# Nanobody substitutions against a putative quinol monooxygenase

The target is a putative quinol monooxygenase from *Sessilibacter corallicola*.

Target sequence: MSFVVISHVKYPAELAEKIQQAGQDLVPVIRAQPGIISFNFHKGNDENCTMMYWECESDQAYAACFQAPEWLSIMEANKALFASEGVEFAQSTYTKLA

The site spans helices bearing Tyr62, Phe66, Trp71, Met75 and Phe82, a loop from Ser84 to Val87, and strands that include Ile6, His8, Lys10 and Glu88 to Ser92. The binder is a nanobody (VHH), numbered sequentially rather than by an antibody scheme.

Starting nanobody: QVQLQESGGGLVQPGGSLRLSCAASGSISGYDRVGWYRQAPGKQREQVATILLWNLIAYADSVKGRFTISRDNAKNTVYLQMNSLKPEDTAVYYCNAIRSTPSGWRDTSWGQGTQVTVSS

Folding the sequences together gives this model.
Amino acid sequence: MSFVVISHVKYPAELAEKIQQAGQDLVPVIRAQPGIISFNFHKGNDENCTMMYWECESDQAYAACFQAPEWLSIMEANKALFASEGVEFAQSTYTKLA
Amino acid sequence: QVQLQESGGGLVQPGGSLRLSCAASGSISGYDRVGWYRQAPGKQREQVATILLWNLIAYADSVKGRFTISRDNAKNTVYLQMNSLKPEDTAVYYCNAIRSTPSGWRDTSWGQGTQVTVSS
């Protein structure tokens, strides 16, 4: 069964464009990683957030993405942005049942 | 709630090295913060090194360049490599893991701590 992650980045309105662009830059990097079945990147309609849907072959495949050189390069370039006041992260994990 | 167990503390001379390990009872790959805090006698607990969601790493200024945090998800273990140790690094070191959900639920786990003593 697939390992699913729903993650959020919440942000102040003034950082929306930059946070959304950073996420857009990561889409092809994530989709190219071994064991990533699908990845979908969403803008929240009701609050300032992005939502990421990950479907992975395993939790190890999910975790391995964050050690990939291209991932690390983009995250390093954006770490001041993600460390900004008001930027928050959350996630939940799921087993795909259907 | 994941349970955390630290190991690797001890007595070391100034300039020496130690490697702390934190073994988790289950998967920590989904946690948005895992890391190390320390508390010296008479002081408040302070952040030492933390792996945030998606491998974003933060260090306290006092340990940058000397300490390295890492994790092995296959072993559910977080490590702290401590080099060039100084007497001011003497403290109890605590492993910490935090999971936050999009719904706002938060789960925090702490280990019991491991003593690090740096003295000649």

All structures and outcomes are computed, and none is measured. Each step modifies the incumbent, meaning the best design so far.

## 1. p.Pro102Gln

Glutamine replaces CDR3 Pro102, whose contacts are unknown because the starting design cannot be placed reliably on the target. Predicted binding is weaker. The variant's placement is also uncertain, leaving the loss unexplained.

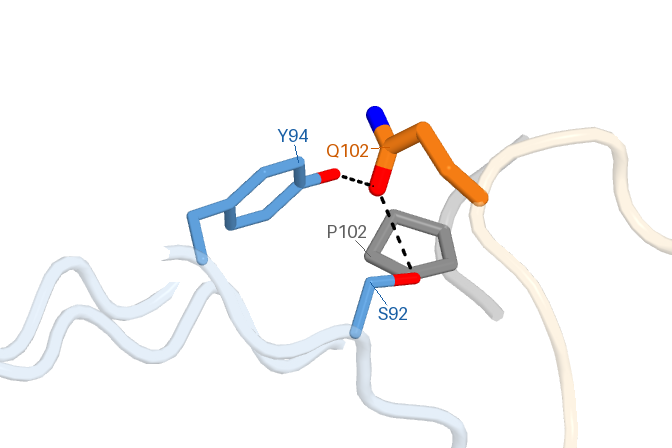
Binder p.Pro102Gln is overlaid near target Ser92 and Tyr94, with the old side chain gray, the new one orange and target residues blue. Throughout, dashed lines are the polar contacts of just the one model drawn; only those that persist from model to model count as bonds in the text.

## 2. p.Ser29Ala, p.Gly30Ser, p.Leu56Tyr and p.Ser100Gly

These substitutions span all three CDRs, at positions without known partners. The variant underperforms in silico. No dependable interface emerges to show which substitution matters.

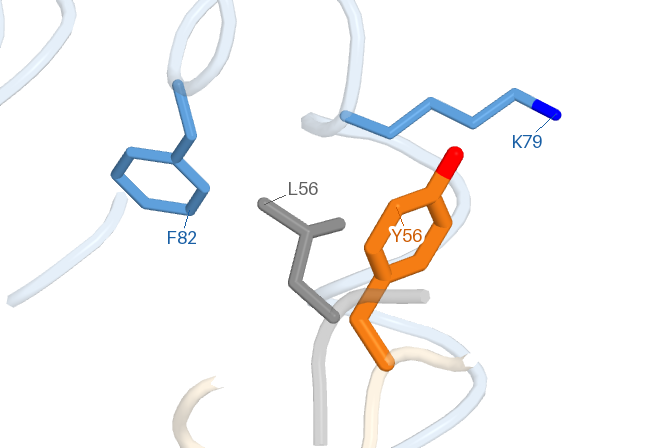
Binder p.Leu56Tyr is shown with target Lys79 and Phe82.

## 3. p.Leu53Pro, p.Trp54Arg, p.Asn55Gly and p.Pro102Ile

Three consecutive CDR2 residues change along with CDR3 Pro102, all without established contacts. Computed binding goes down. The complex remains ill-defined, although moving prolines and adding glycine could reshape both loops.

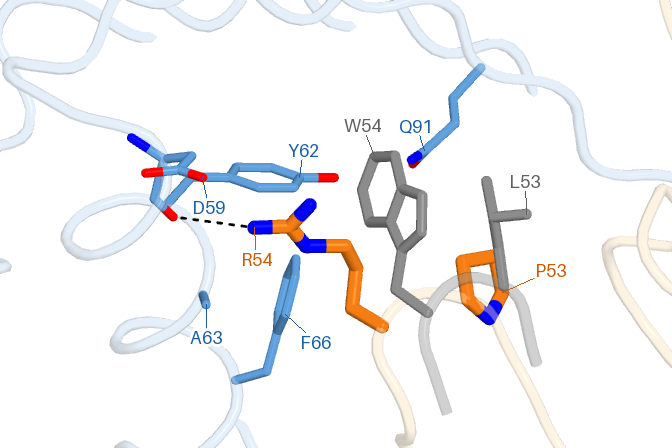
An overlay shows binder p.Trp54Arg and p.Leu53Pro with target Asp59, Tyr62, Ala63, Phe66 and Gln91.

## 4. p.Arg99Glu and p.Ser100Ile

In CDR3, whose partners are undetermined, a charge is reversed and a small polar residue becomes hydrophobic. The result is a predicted loss, with no reliable contacts to explain it.

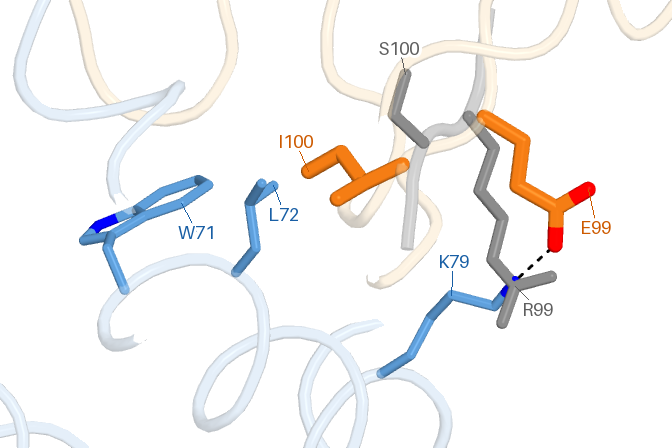
Binder p.Ser100Ile and p.Arg99Glu are overlaid beside target Trp71, Leu72 and Lys79.

## 5. p.Arg99Gln

CDR3 Arg99, with no assigned partner, becomes neutral glutamine. This comes out behind in the prediction. Together with step 4, it suggests that arginine is useful here, though neither model shows how.

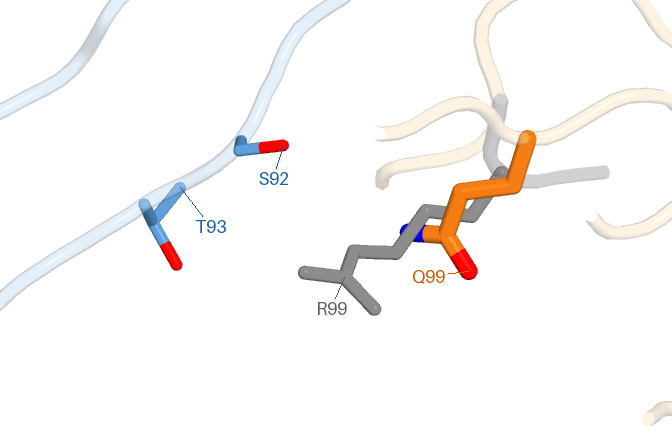
Binder p.Arg99Gln appears with target Ser92 and Thr93.

## 6. p.Trp54Arg

CDR2 Trp54, its surroundings unresolved, now becomes arginine on its own. Predicted binding weakens. The geometry stays uncertain, but exchanging a broad aromatic surface for a charge may sacrifice hydrophobic packing.

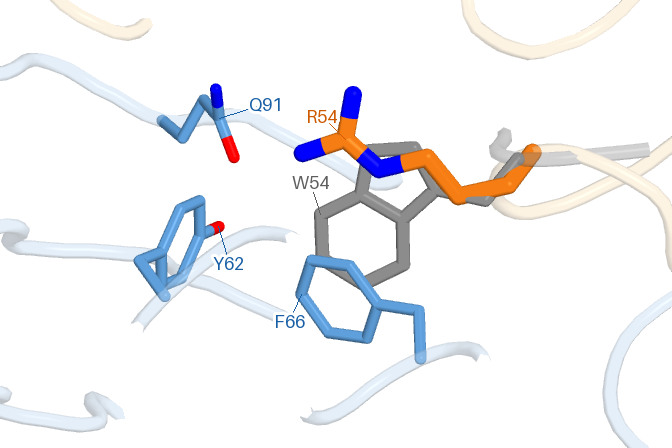
Binder p.Trp54Arg is overlaid near target Tyr62, Phe66 and Gln91.

## 7. p.Ser100Met

A flexible, nonpolar methionine replaces CDR3 Ser100, which has no established contacts. The variant underperforms in silico, and its modelled placement is too doubtful to supply a reason.

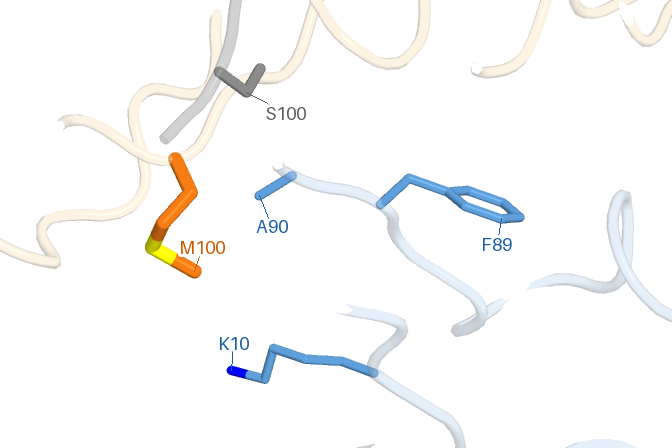
Binder p.Ser100Met is drawn with target Lys10, Phe89 and Ala90.

## 8. p.Thr101Ser and p.Pro102Arg

Two CDR3 neighbours with unknown partners change: threonine loses a methyl group and proline gives way to a positive side chain. Computed binding goes down, for no identifiable structural reason.

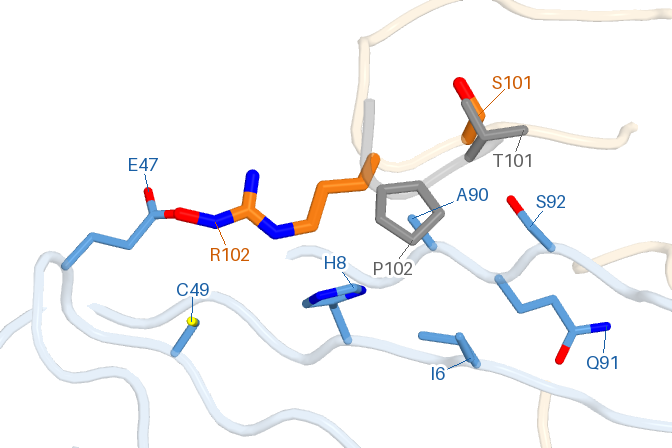
Binder p.Pro102Arg and p.Thr101Ser appear among target residues including Ile6, His8, Glu47 and Ser92.

## 9. p.Leu56Gly

CDR2 Leu56, also without defined contacts, loses its side chain. A predicted loss follows, and the starting design remains the incumbent. Reduced hydrophobic surface or a looser loop could contribute, but no trustworthy complex supports either idea.

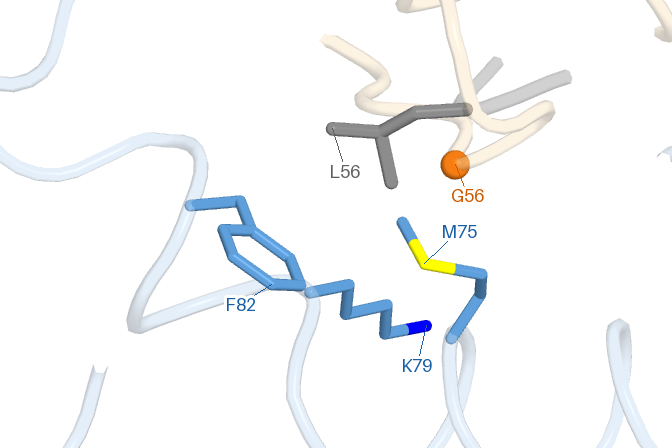
Binder p.Leu56Gly is shown with target Met75, Lys79 and Phe82.

## 10. p.Asp32Asn

CDR1 Asp32, whose partners are unknown, becomes its neutral amide counterpart. Computed binding goes up, and the variant becomes the incumbent.

The nanobody now has a credible position, with Asn32 hydrogen-bonding to the backbone of target Phe89. Unlike charged aspartate, asparagine can donate a side-chain hydrogen bond and is relatively cheap to bury, which probably suits a close approach to this strand.

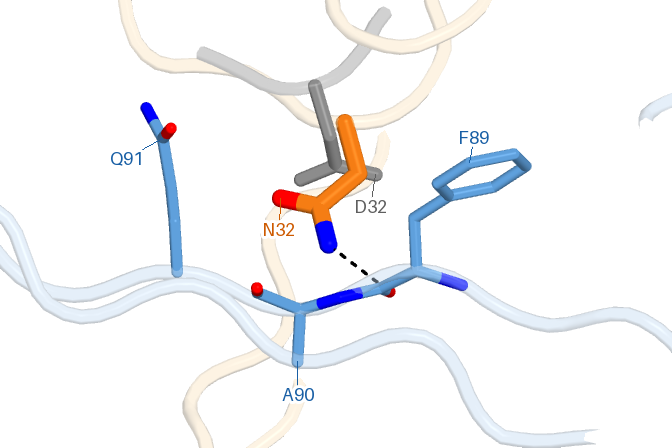
Binder p.Asp32Asn appears with target Phe89, Ala90 and Gln91.

## 11. p.Gly30Val, p.Asn32Arg, p.Leu52Pro and p.Ser100Thr

In the incumbent, the backbones of Gly30 and Ser100 hydrogen-bond to target Gln91, and Ser100 rests against target Ala90. Binder Asn32 bonds to target Phe89, which CDR2 Leu52 only grazes.

The combination comes out behind in the prediction. It no longer docks convincingly, perhaps because it removes the Asn32 amide and restricts the backbone in two loops.

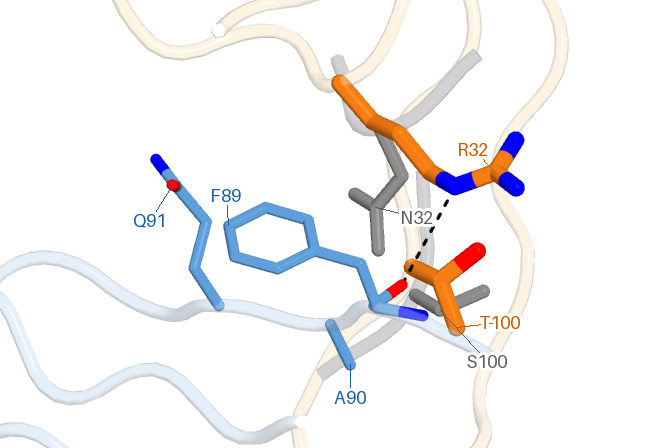
Binder p.Ser100Thr and p.Asn32Arg are drawn with target Phe89, Ala90 and Gln91.

## 12. p.Leu52Ile and p.Ser100Asp

Binder Leu52 lightly contacts target Phe89, while Ser100 lies along target Ala90 and Gln91. With both replaced, predicted binding is weaker and the orientation becomes uncertain. Aspartate might be repelled by target Glu88, but its effect is not isolated.

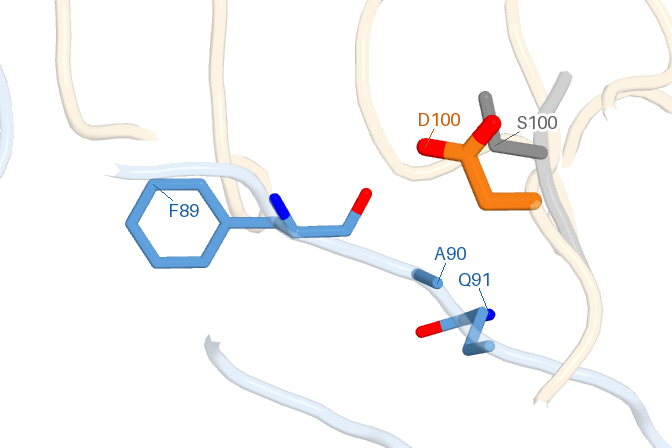
Binder p.Ser100Asp is shown beside target Phe89, Ala90 and Gln91.

## 13. p.Trp54Gln and p.Leu56Phe

Binder Trp54 nestles among target Ser7, Val9, Met52, Phe66, Trp71 and Phe89, hydrogen-bonding to Tyr62 and, through its backbone, to Trp71. Binder Leu56 sits against target Met75, Lys79, Phe82 and Phe89.

The pair underperforms in silico, so the step 10 design stays. No reliable interface remains. Glutamine plausibly fills the aromatic pocket poorly, although phenylalanine could also crowd its neighbours.

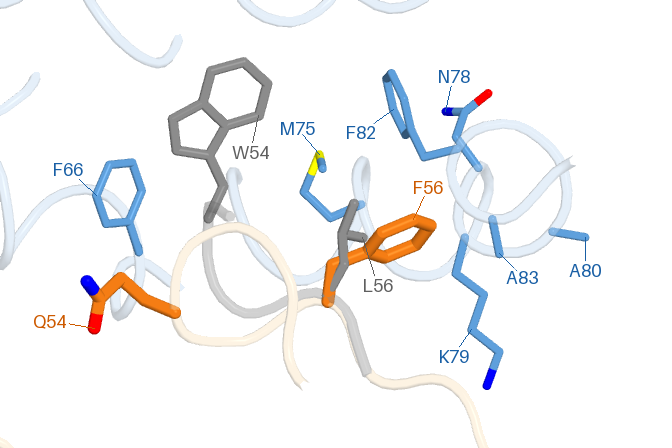
Binder p.Trp54Gln and p.Leu56Phe are overlaid near target residues including Phe66, Met75, Lys79 and Phe82.

## 14. p.Ala58Tyr and p.Ser100Arg

CDR2 Ala58 makes no persistent contact, whereas CDR3 Ser100 touches target Ala90 and pairs with the Gln91 backbone. Replacing them gives a large predicted gain, and both substitutions are carried forward.

Binder Tyr58 reaches target Ala80 and Ala83, whose small side chains leave room for a ring. Binder Arg100 lies against target Lys10 and Ala90 and forms a salt bridge with Glu88. Elsewhere, binder Arg33 gains hydrogen bonds to the backbones of target Phe82 and Ala83. These additions apparently outweigh losing the binder's Asn32 hydrogen bond and its Trp54 contacts with target Ser7 and Val9. Neither substitution can be credited alone.

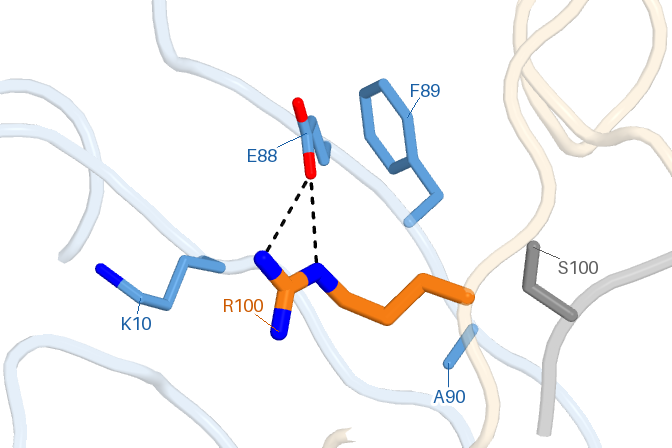
Binder p.Ser100Arg appears with target Lys10, Glu88, Phe89 and Ala90.

## 15. p.Arg33Lys, p.Leu53Phe, p.Trp54Tyr and p.Pro102Asn

CDR1 Arg33 hydrogen-bonds to the target backbone at Phe82, Ala83 and Val87. CDR2 Leu53 touches target Phe89 and Gln91, while binder Trp54 bonds to target Tyr62 within the pocket. CDR3 Pro102 rests on target His8 and Ala90 to Ser92.

The variant outperforms the incumbent in silico and replaces it.

Binder Lys33 bonds to the target backbone at Ala83, Ser84 and Val87, and Phe53 meets target Met75, Phe82 and Phe89. Binder Tyr54 keeps the hydrogen bond to target Tyr62 amid Phe66, Trp71 and Phe89. Binder Asn102 adds hydrogen bonds to target His8, Ser92 and the Ile6 backbone. Although binder Leu52 and Leu56 lose some packing, the aromatic cluster and new polar contacts probably compensate. Their individual contributions are unresolved.

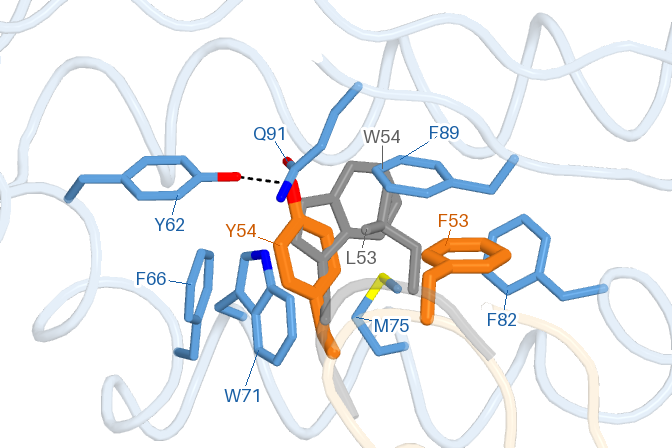
Binder p.Trp54Tyr and p.Leu53Phe are shown among target Tyr62, Phe66, Trp71, Met75, Phe82, Phe89 and Gln91.

## 16. p.Tyr54Gln and p.Asn102His

Binder Tyr54 occupies the aromatic pocket, and Asn102 bonds to target Ile6, His8 and Ser92. Computed binding goes down sharply when both change, and the incumbent stays.

Neither new residue holds a stable contact, and the nanobody shifts. Binder Arg100 loses its salt bridge to target Glu88, while framework Arg45 gains one to target Glu85. The loss may reflect disrupted anchoring at either substituted position or both.

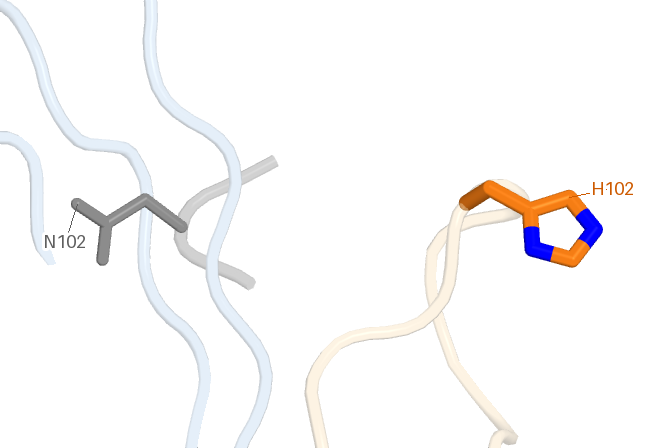
Binder p.Asn102His is shown with the earlier binder superimposed on the variant.

## Final design and target preferences

The best design overall comes from step 15, and its predicted binding is far stronger than that of the start. It carries p.Asp32Asn, p.Arg33Lys, p.Leu53Phe, p.Trp54Tyr, p.Ala58Tyr, p.Ser100Arg and p.Pro102Asn, and its interface is modelled with confidence.

Final nanobody: QVQLQESGGGLVQPGGSLRLSCAASGSISGYNKVGWYRQAPGKQREQVATILFYNLIYYADSVKGRFTISRDNAKNTVYLQMNSLKPEDTAVYYCNAIRRTNSGWRDTSWGQGTQVTVSS

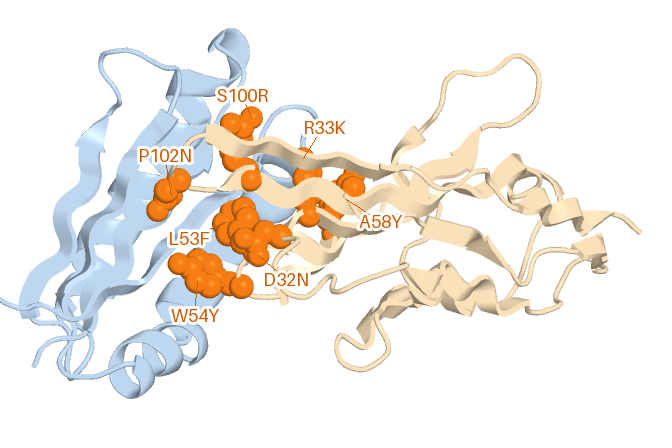
The whole complex shows the target in pale blue and the binder in pale orange, with side chains that differ from the start as orange spheres.

The predictions favor a hydrophobic, aromatic CDR2 against the target's helices and Phe89. Binder position 54 suits a ring that can also hydrogen-bond to target Tyr62, supported by binder Phe53, Leu56 and Tyr58.

Along the strands and loop, they favor polar binder residues: a neutral amide at 32, a long hydrogen-bond donor at 33, and asparagine at 102 facing target His8 and Ser92. Binder Arg100 and the unchanged Arg106 both pair with target Glu88. Of the retained substitutions, only p.Asp32Asn is tested alone, so the others are supported as combinations.

The predictions disfavor arginine at binder position 54, glycine at 56, methionine at 100 and glutamine at 99 or 102. Glutamine at 54, aspartate at 100 and new CDR2 prolines also merit caution, although they are tested only alongside other substitutions.